# Editing a minibinder against the YedYZ catalytic subunit

The target is the molybdopterin-dependent catalytic subunit of the DMSO/TMAO reductase YedYZ from Actinomycetes.

Target sequence: MKLNTSVTHRLSALGIAFAACVTLSGAAQAPAAANNAVAGATVASGRDVGERVTLLVDGAVNQPGQLSVADLARLPRQRVTVTFQSGSGSQTHTYTGPLLVDVLDKVQPRFDPAVKNDKLRHVVTATGSDGYRAAVAWGEIDADFEAKSVLVALTEDGRPAADGRPRLVVPGDLHGGRYVSGLVQLHLDAAGD

Starting minibinder, 63 residues: MDEELERIFREIIKEFPGTIGVLYMERGGEYVFHFNPNDEEDAERLKRELDRKIEEYLRRRAQ

Computed backbone of the complex, before any changes:
């Protein structure tokens, strides 16, 4: 971008949330309430799809493991409406899911306290089921730095993906190349390792 | 979240082609519209139009 042009408008959600809480007090149902039909359709192994689909989170973390989509859905949910360019033209979508930083915090990132700002040397590699990969530096998602609302999105426009897998959402990117679909792994590592 | 805010976002994107935009709620409970229009003239127009739409939205909800 040749010019530094940005427009930001902040709107207190307390006023809106207060009004929304009053009007939605009986509608505090999670989107999981709409999953009653999915639970009814998911009869086979006695588990629903949200428990069978997992995301490996590993690397420089103390508690590496598989997080189910149900586990991810229990994290604080964020909602982002975003634009980006793709091969099929401009896309505008609303995504919901946990922040990438919250997913990583669940597995306890292991940063070296003897190294000043060690976390800023770290990169998260997101891998899709087809082997496609993209990277996000820790400084992009850290609240003390860029604080970008990168999501591990569970829904797009109110619906989960056909394969039930999350999608990485990177708000502010011009093009959608980091929106990794079919997420199977998030790997945290120091750059150059 | 409020479908009207999402509609305002989409209207702005249509009115200012080529603009990159994000609407989200920060952890503190603030909704944030962030746009990167193509140039400063569009930025000034976009800011006025966004402010107008949000002010109208707030006025309607106060009633």
């Amino acid at each position: 971008m040749k010019l530094n042009t940005s427009v930001t408008h902040r709107l207190s959600a307390l006023g809106i949330a207060f009004a929304a809480c009053v009007t939605l007090s009986g509608a505090a149902q999670a989107p999981a309430a709409a999953n009653n039909a999915v639970a009814g359709a998911t009869v086979a192994s006695g588990r629903d799809v949200g428990e069978r689909v997992t995301l490996l989170v590993d690397g420089a973390v103390n508690q590496p493991g598989q997080l189910s989509v149900a586990d991810l859905a229990r994290l604080p949910r964020q909602r982002v409406t975003v634009t980006f360019q793709s091969g099929s033209g401009s896309q505008t979508h609303t995504y919901t899911g946990p922040l990438l930083v919250d997913v990583l915090d669940k597995v306890q990132p292991r940063f070296d306290p003897a190294v000043k700002n060690d976390k800023l040397r770290h990169v998260v590699t997101a891998t899709g089921s087809d082997g496609y990969r993209a990277a996000v530096a820790w400084g992009e998602i850290d609240a003390d730095f860029e604080a970008k609302s990168v999501l591990v999105a569970l829904t797009e426009d109110g619906r989960p993906a056909a394969d039930g897998r999350p999608r990485l959402v990177v708000p502010g990117d011009l093009h959608g190349g980091r929106y990794v679909s079919g997420l199977v792994q998030l790997h945290l590592d120091a750059a150059g390792d | 979240m409020d479908e009207e805010l999402e509609r305002i976002f989409r209207e702005i994107i249509k009115e200012f082609p080529g603009t990159i935009g994000v609407l989200y709620m920060e952890r503190g409970g603030e909704y944030v519209f962030h746009f990167n229009p193509n140039d400063e003239e569009d930025a000034e127009r976009l800011k006025r139009e966004l402010d107008r739409k949000i002010e109208e939205y707030l006025r309607r909800r106060a009633q």

The site centres on two target strands, around V7 to S12 and R79 to T83. A binder strand pairs with each, and two binder helices add side-chain contacts. All structures and outcomes here are model predictions, and experiments might show otherwise.

## Mutant 1

The edit is I to S at position 20, where the isoleucine in the binder's first strand rests against target L174. Predicted binding comes out stronger than for the starting design, and the edit is kept. S20 still touches L174 and hydrogen-bonds to its backbone and to target Q85, suggesting that a small hydroxyl suits these polar partners.

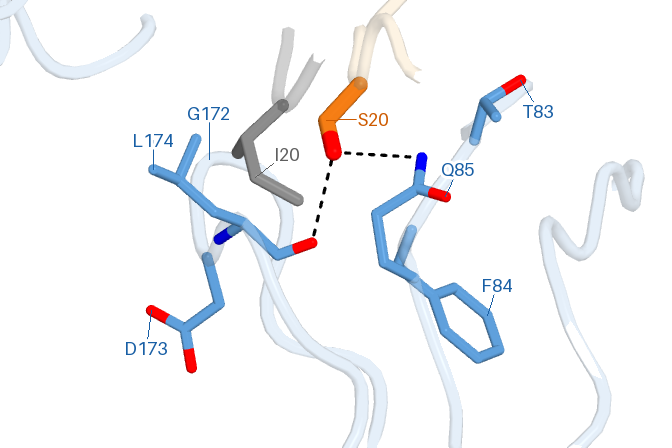
I to S at position 20 (old side chain gray, new orange), with target Q85 and L174 in blue. Dashes in these pictures mark polar contacts in a single prediction; a bond that most other predictions lack is treated as absent in the text.

## Mutant 2

A to E at position 43 replaces a second-helix alanine that grazes target T5, V7 and V22. Neither this mutant nor the best design so far is the better predicted binder, so alanine stays. The glutamate leans on T5 but finds no charged partner, which may explain the tie.

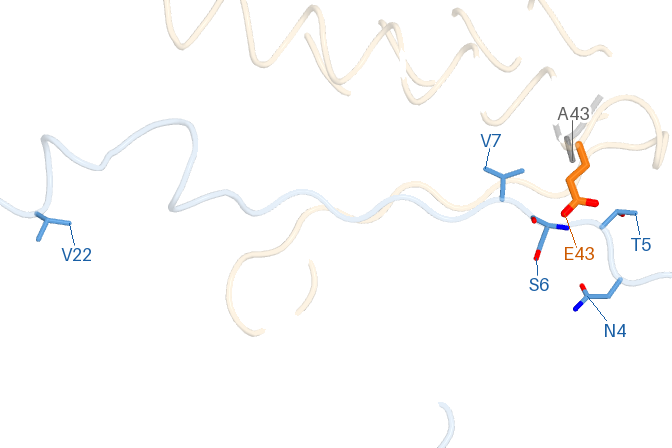
A to E at position 43, near target T5, V7 and V22.

## Mutant 3

F to W at position 35 comes with E to L at position 40. Binder F35, in the second strand, pairs its backbone with target V7, while second-helix E40 touches target L24. Predicted affinity falls sharply, and both edits are dropped. No reliable complex emerges, so crowding by tryptophan is only a guess.

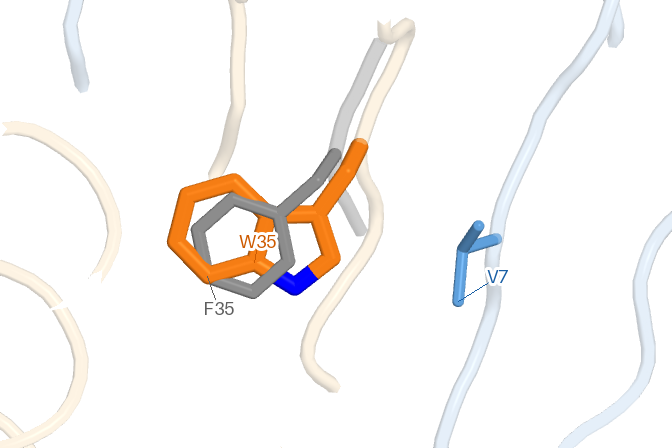
F to W at position 35, beside target V7.

## Mutant 4

The edits are R to K at position 10 and G to W at position 18. The first-helix arginine touches target T92, hydrogen-bonds to T94 and forms a salt bridge with D157; the loop glycine's backbone bonds to target Q85. The mutant shows much poorer predicted binding and is discarded. Lysine keeps only T92, tryptophan finds no lasting partner, and binder T19 and S20 lose their hydrogen bonds. Shorter reach, a distorted loop or both could be responsible.

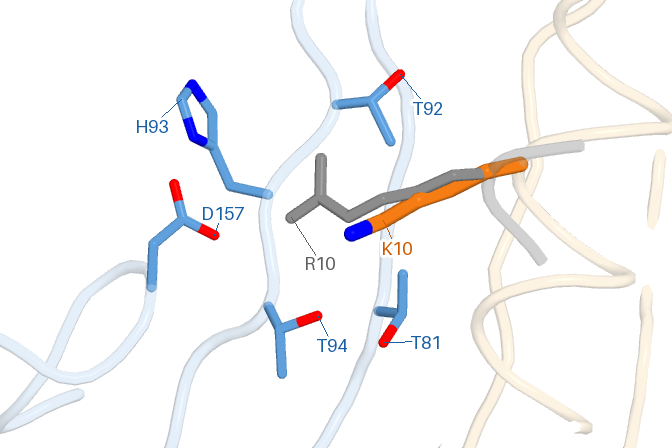
R to K at position 10, with target T92, T94 and D157.

## Mutant 5

E to V at position 30 and F to L at position 35 alter the second strand, where the glutamate forms a salt bridge with target R10 and the phenylalanine pairs with target V7. Modelled binding comes out far weaker than for the best design so far, so neither stays. Valine touches R10 without the bridge, and leucine keeps the pairing, but binder P37 loses its bond to target T5. The smaller leucine may support that strand end less well.

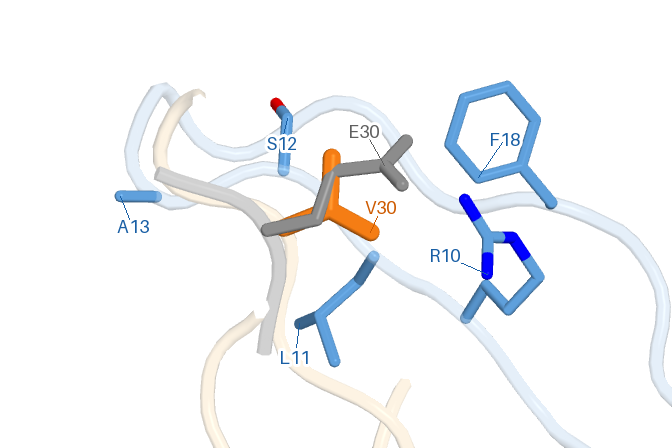
E to V at position 30, near target R10 to A13.

## Mutant 6

E to L at position 6 accompanies M to R at position 25. The first-helix glutamate pairs its charge with target R79, and the first-strand methionine shares a backbone bond with target N35. The best design so far is by far the better predicted binder and stands. The mutant cannot be placed reliably, although shifting toward positive charge near R79 is plausibly unfavorable.

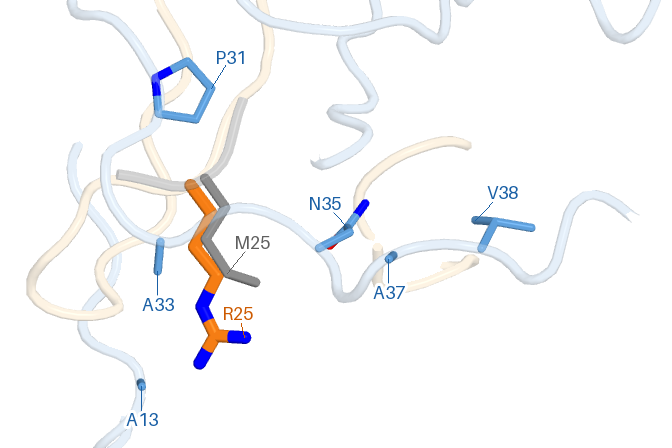
M to R at position 25, with target P31, A33 and N35.

## Mutant 7

E to M at position 26 replaces a first-strand glutamate that forms a salt bridge with target R10 and touches A32. Computed affinity drops steeply, and the edit is rejected. Methionine only brushes R10, so the lost charge pairing is the likely cause.

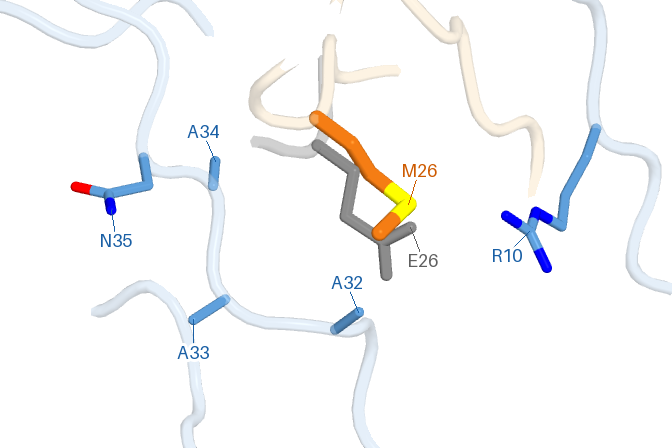
E to M at position 26, with target R10 and A32.

## Mutant 8

I to R at position 13 and E to M at position 40 change helix residues that touch target T83 and L24, respectively. The mutant shows far poorer predicted binding and is set aside. Its placement is too uncertain for contacts to explain the loss.

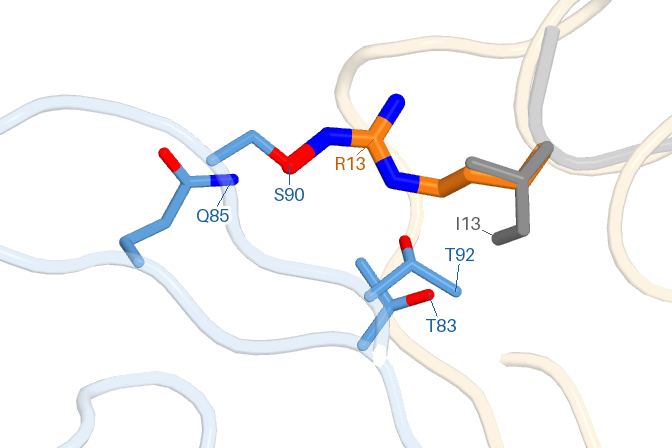
I to R at position 13, near target T83, Q85 and T92.

## Mutant 9

E to S at position 30 replaces the second-strand glutamate bridging to target R10. Predicted binding comes out about equal to that of the best design so far, which stands. Serine only skims target L11 to A13, so this salt bridge appears dispensable, unlike that of binder E26.

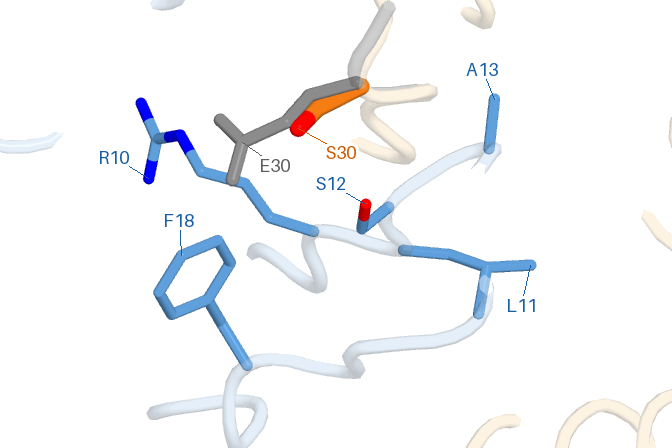
E to S at position 30, near target R10 to A13.

## Mutant 10

Y to R at position 31 and H to T at position 34 affect second-strand residues bonded to target L11 and T8, respectively. Of the two designs, the best so far is much the better predicted binder and is retained. Arginine preserves the backbone pairing, but threonine loses the T8 hydrogen bond, and distant bonds to target Q85 vanish, hinting at a wider shift.

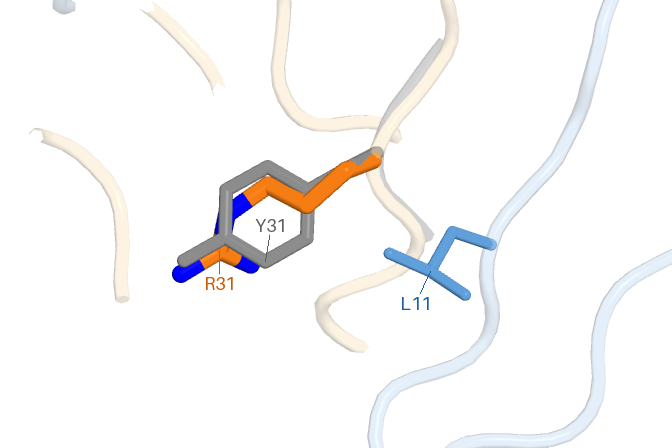
Y to R at position 31, beside target L11.

## Mutant 11

V to Y at position 22 and L to F at position 23 lie in the first strand. The valine touches target P31, V82 and P171, and the leucine's backbone pairs with target T81. Predicted affinity goes up, and both edits carry forward. Tyrosine covers target V82, P171 and G172, and phenylalanine keeps the pairing. Binder E6 gains hydrogen bonds to target T81 and T94, while binder R10 loses its bridge to target D157. Together, the rings may fill the interface better.

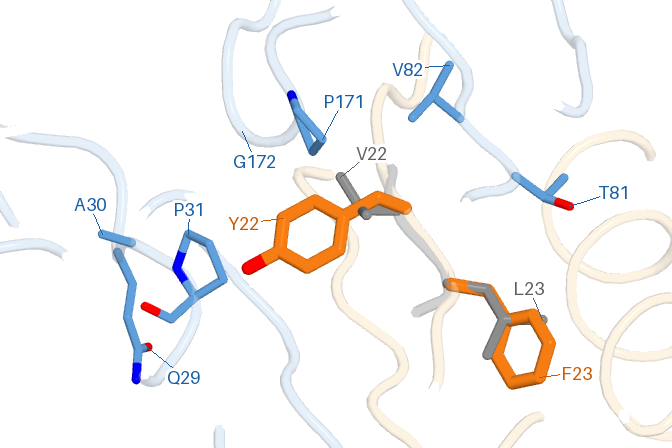
V to Y at position 22 and L to F at position 23, with target T81, V82, P171 and G172.

## Mutant 12

F to Y at position 9 joins M to L at position 25. The first-helix phenylalanine lies against target T81 and V82; the methionine now lacks a stable partner. The mutant shows better predicted binding, and both edits are kept. Tyrosine still touches T81 and hydrogen-bonds to the side chain and backbone of target T83, while leucine's backbone bonds to target Q78. A hydroxyl plausibly suits this threonine-rich surface, though either edit could supply the gain.

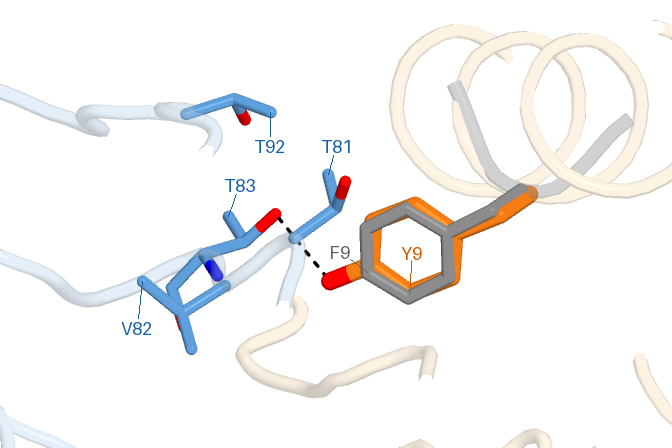
F to Y at position 9, with target T81, V82 and T83.

## Mutant 13

Y to T at position 9 and F to Y at position 33 replace the tyrosine bonded to target T83 and a second-strand residue paired with target H9. Computed binding comes out far weaker than for the best design so far, and both are dropped. No dependable structure results; threonine may be too short, or the hydroxyl at position 33 poorly accommodated.

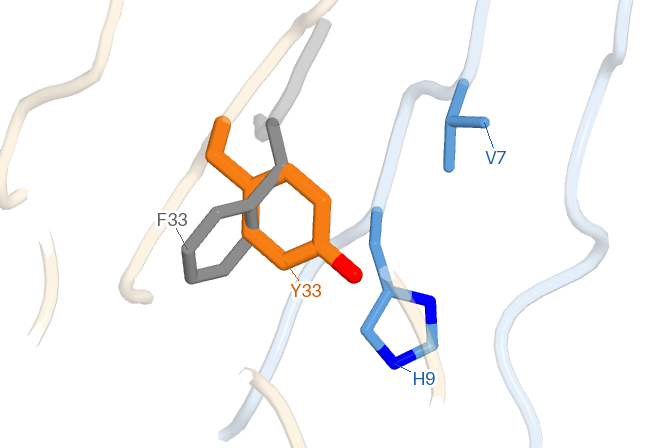
F to Y at position 33, with target V7 and H9.

## Mutant 14

F to L at position 33 again changes the residue paired with target H9. Neither design is the better predicted binder, so phenylalanine remains. Binder D51 and L58 lose contact with target H9 and L11, respectively, but the backbone pairing survives and may matter more.

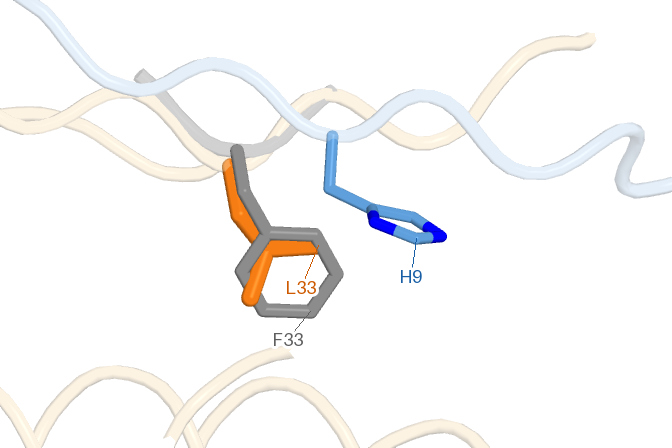
F to L at position 33, beside target H9.

## Mutant 15

R to H at position 10 replaces the arginine touching target T92 and bonded to T94. Modelled affinity holds steady, and the edit is not adopted. Histidine only grazes target T81 and T92, suggesting that the arginine's contacts add little at this stage.

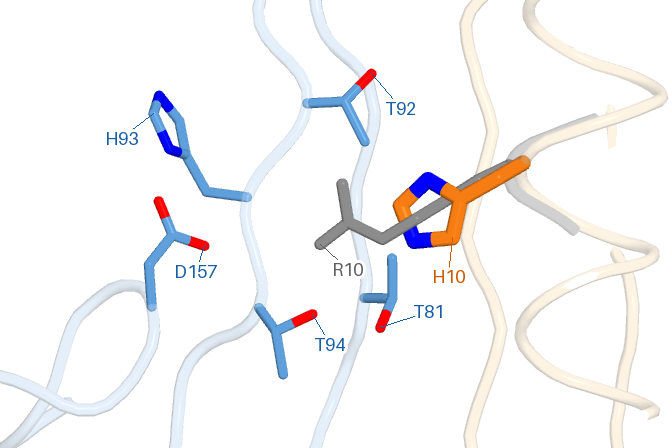
R to H at position 10, with target T81, T92 and T94.

## Mutant 16

L to T at position 25 comes with P to F at position 37, in a loop. The old residues bond through their backbones to target Q78 and T5, respectively. The mutant shows much poorer predicted binding and is discarded. Threonine loses the Q78 bond, while phenylalanine bonds to T5 and reaches target V7. The lost bond or the loss of proline's rigidity may outweigh that new contact.

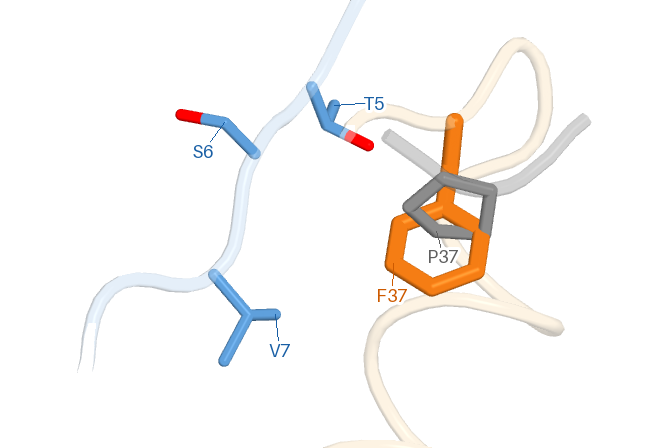
P to F at position 37, with target T5, S6 and V7.

## Mutant 17

The edits are Y to F at position 31 and L to F at position 58. The tyrosine pairs with target L11 and touches A13 and I16; the second-helix leucine also meets L11. Predicted binding comes out weaker than for the best design so far, so neither stays. Binder F31 keeps the pairing but trades A13 and I16 for L11, which F58 scarcely reaches. The hydrophobic cluster probably fits less well.

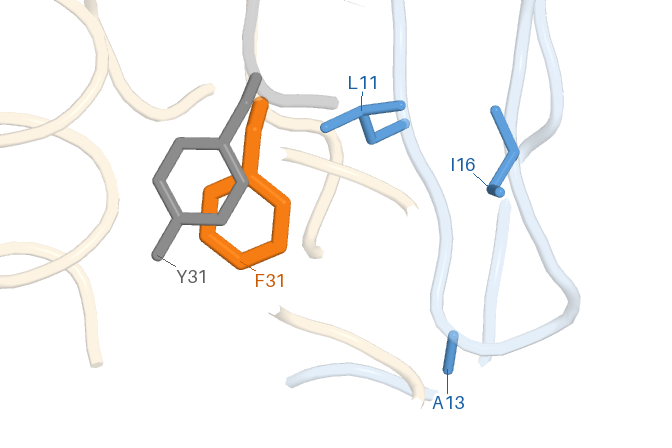
Y to F at position 31, with target L11, A13 and I16.

## Mutant 18

E to D at position 30 shortens the glutamate that lies against target R10 and pairs with its charge. Neither design is the better predicted binder, so glutamate stays. Aspartate keeps the salt bridge, at a position that apparently tolerates small polar replacements.

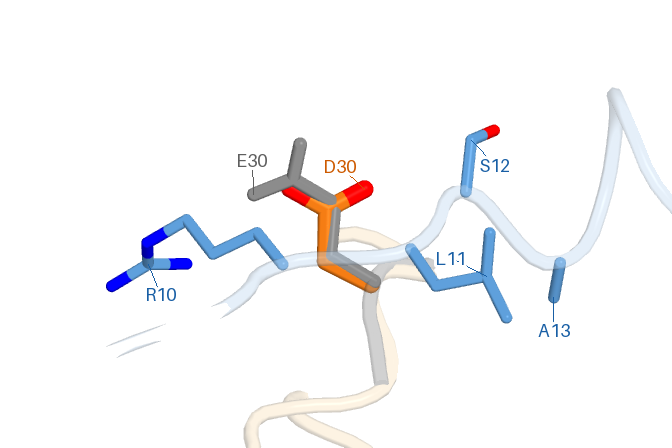
E to D at position 30, near target R10 to A13.

## What this target wants

The overall best is mutant 12, carrying Y9, S20, Y22, F23 and L25, with far stronger predicted binding than the start.

Final sequence: MDEELERIYREIIKEFPGTSGYFYLERGGEYVFHFNPNDEEDAERLKRELDRKIEEYLRRRAQ

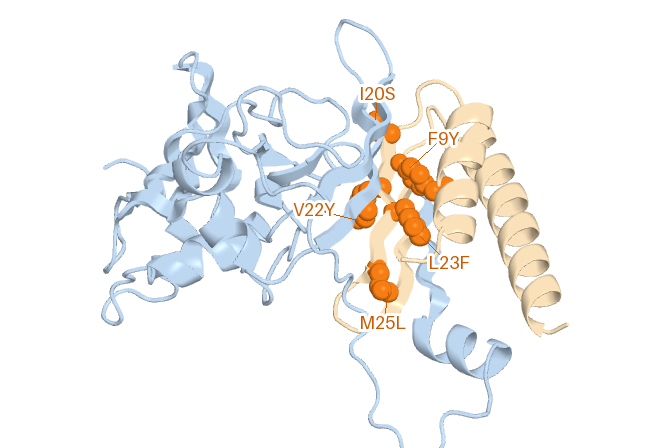
The final complex, with the target pale blue, the binder pale orange and changed side chains as orange spheres.

The predictions favor backbone pairing along both target strands, supported by hydrophobic side chains around target V7, L11 and I16. They favor a small hydroxyl at binder position 20, facing target Q85 and L174, and an acid at position 26, facing target R10. Aromatic rings at binder positions 22 and 23 are favored as a pair, as is Y9 with L25.

Binder positions 10, 30, 33 and 43 tolerate the single edits tried, without predicted gain. The clearest thing to avoid is losing the charge of binder E26. Keeping binder Y31, F35 and P37 also looks prudent, as does keeping E6, I13, G18, H34 and E40, though that evidence comes only from combined edits.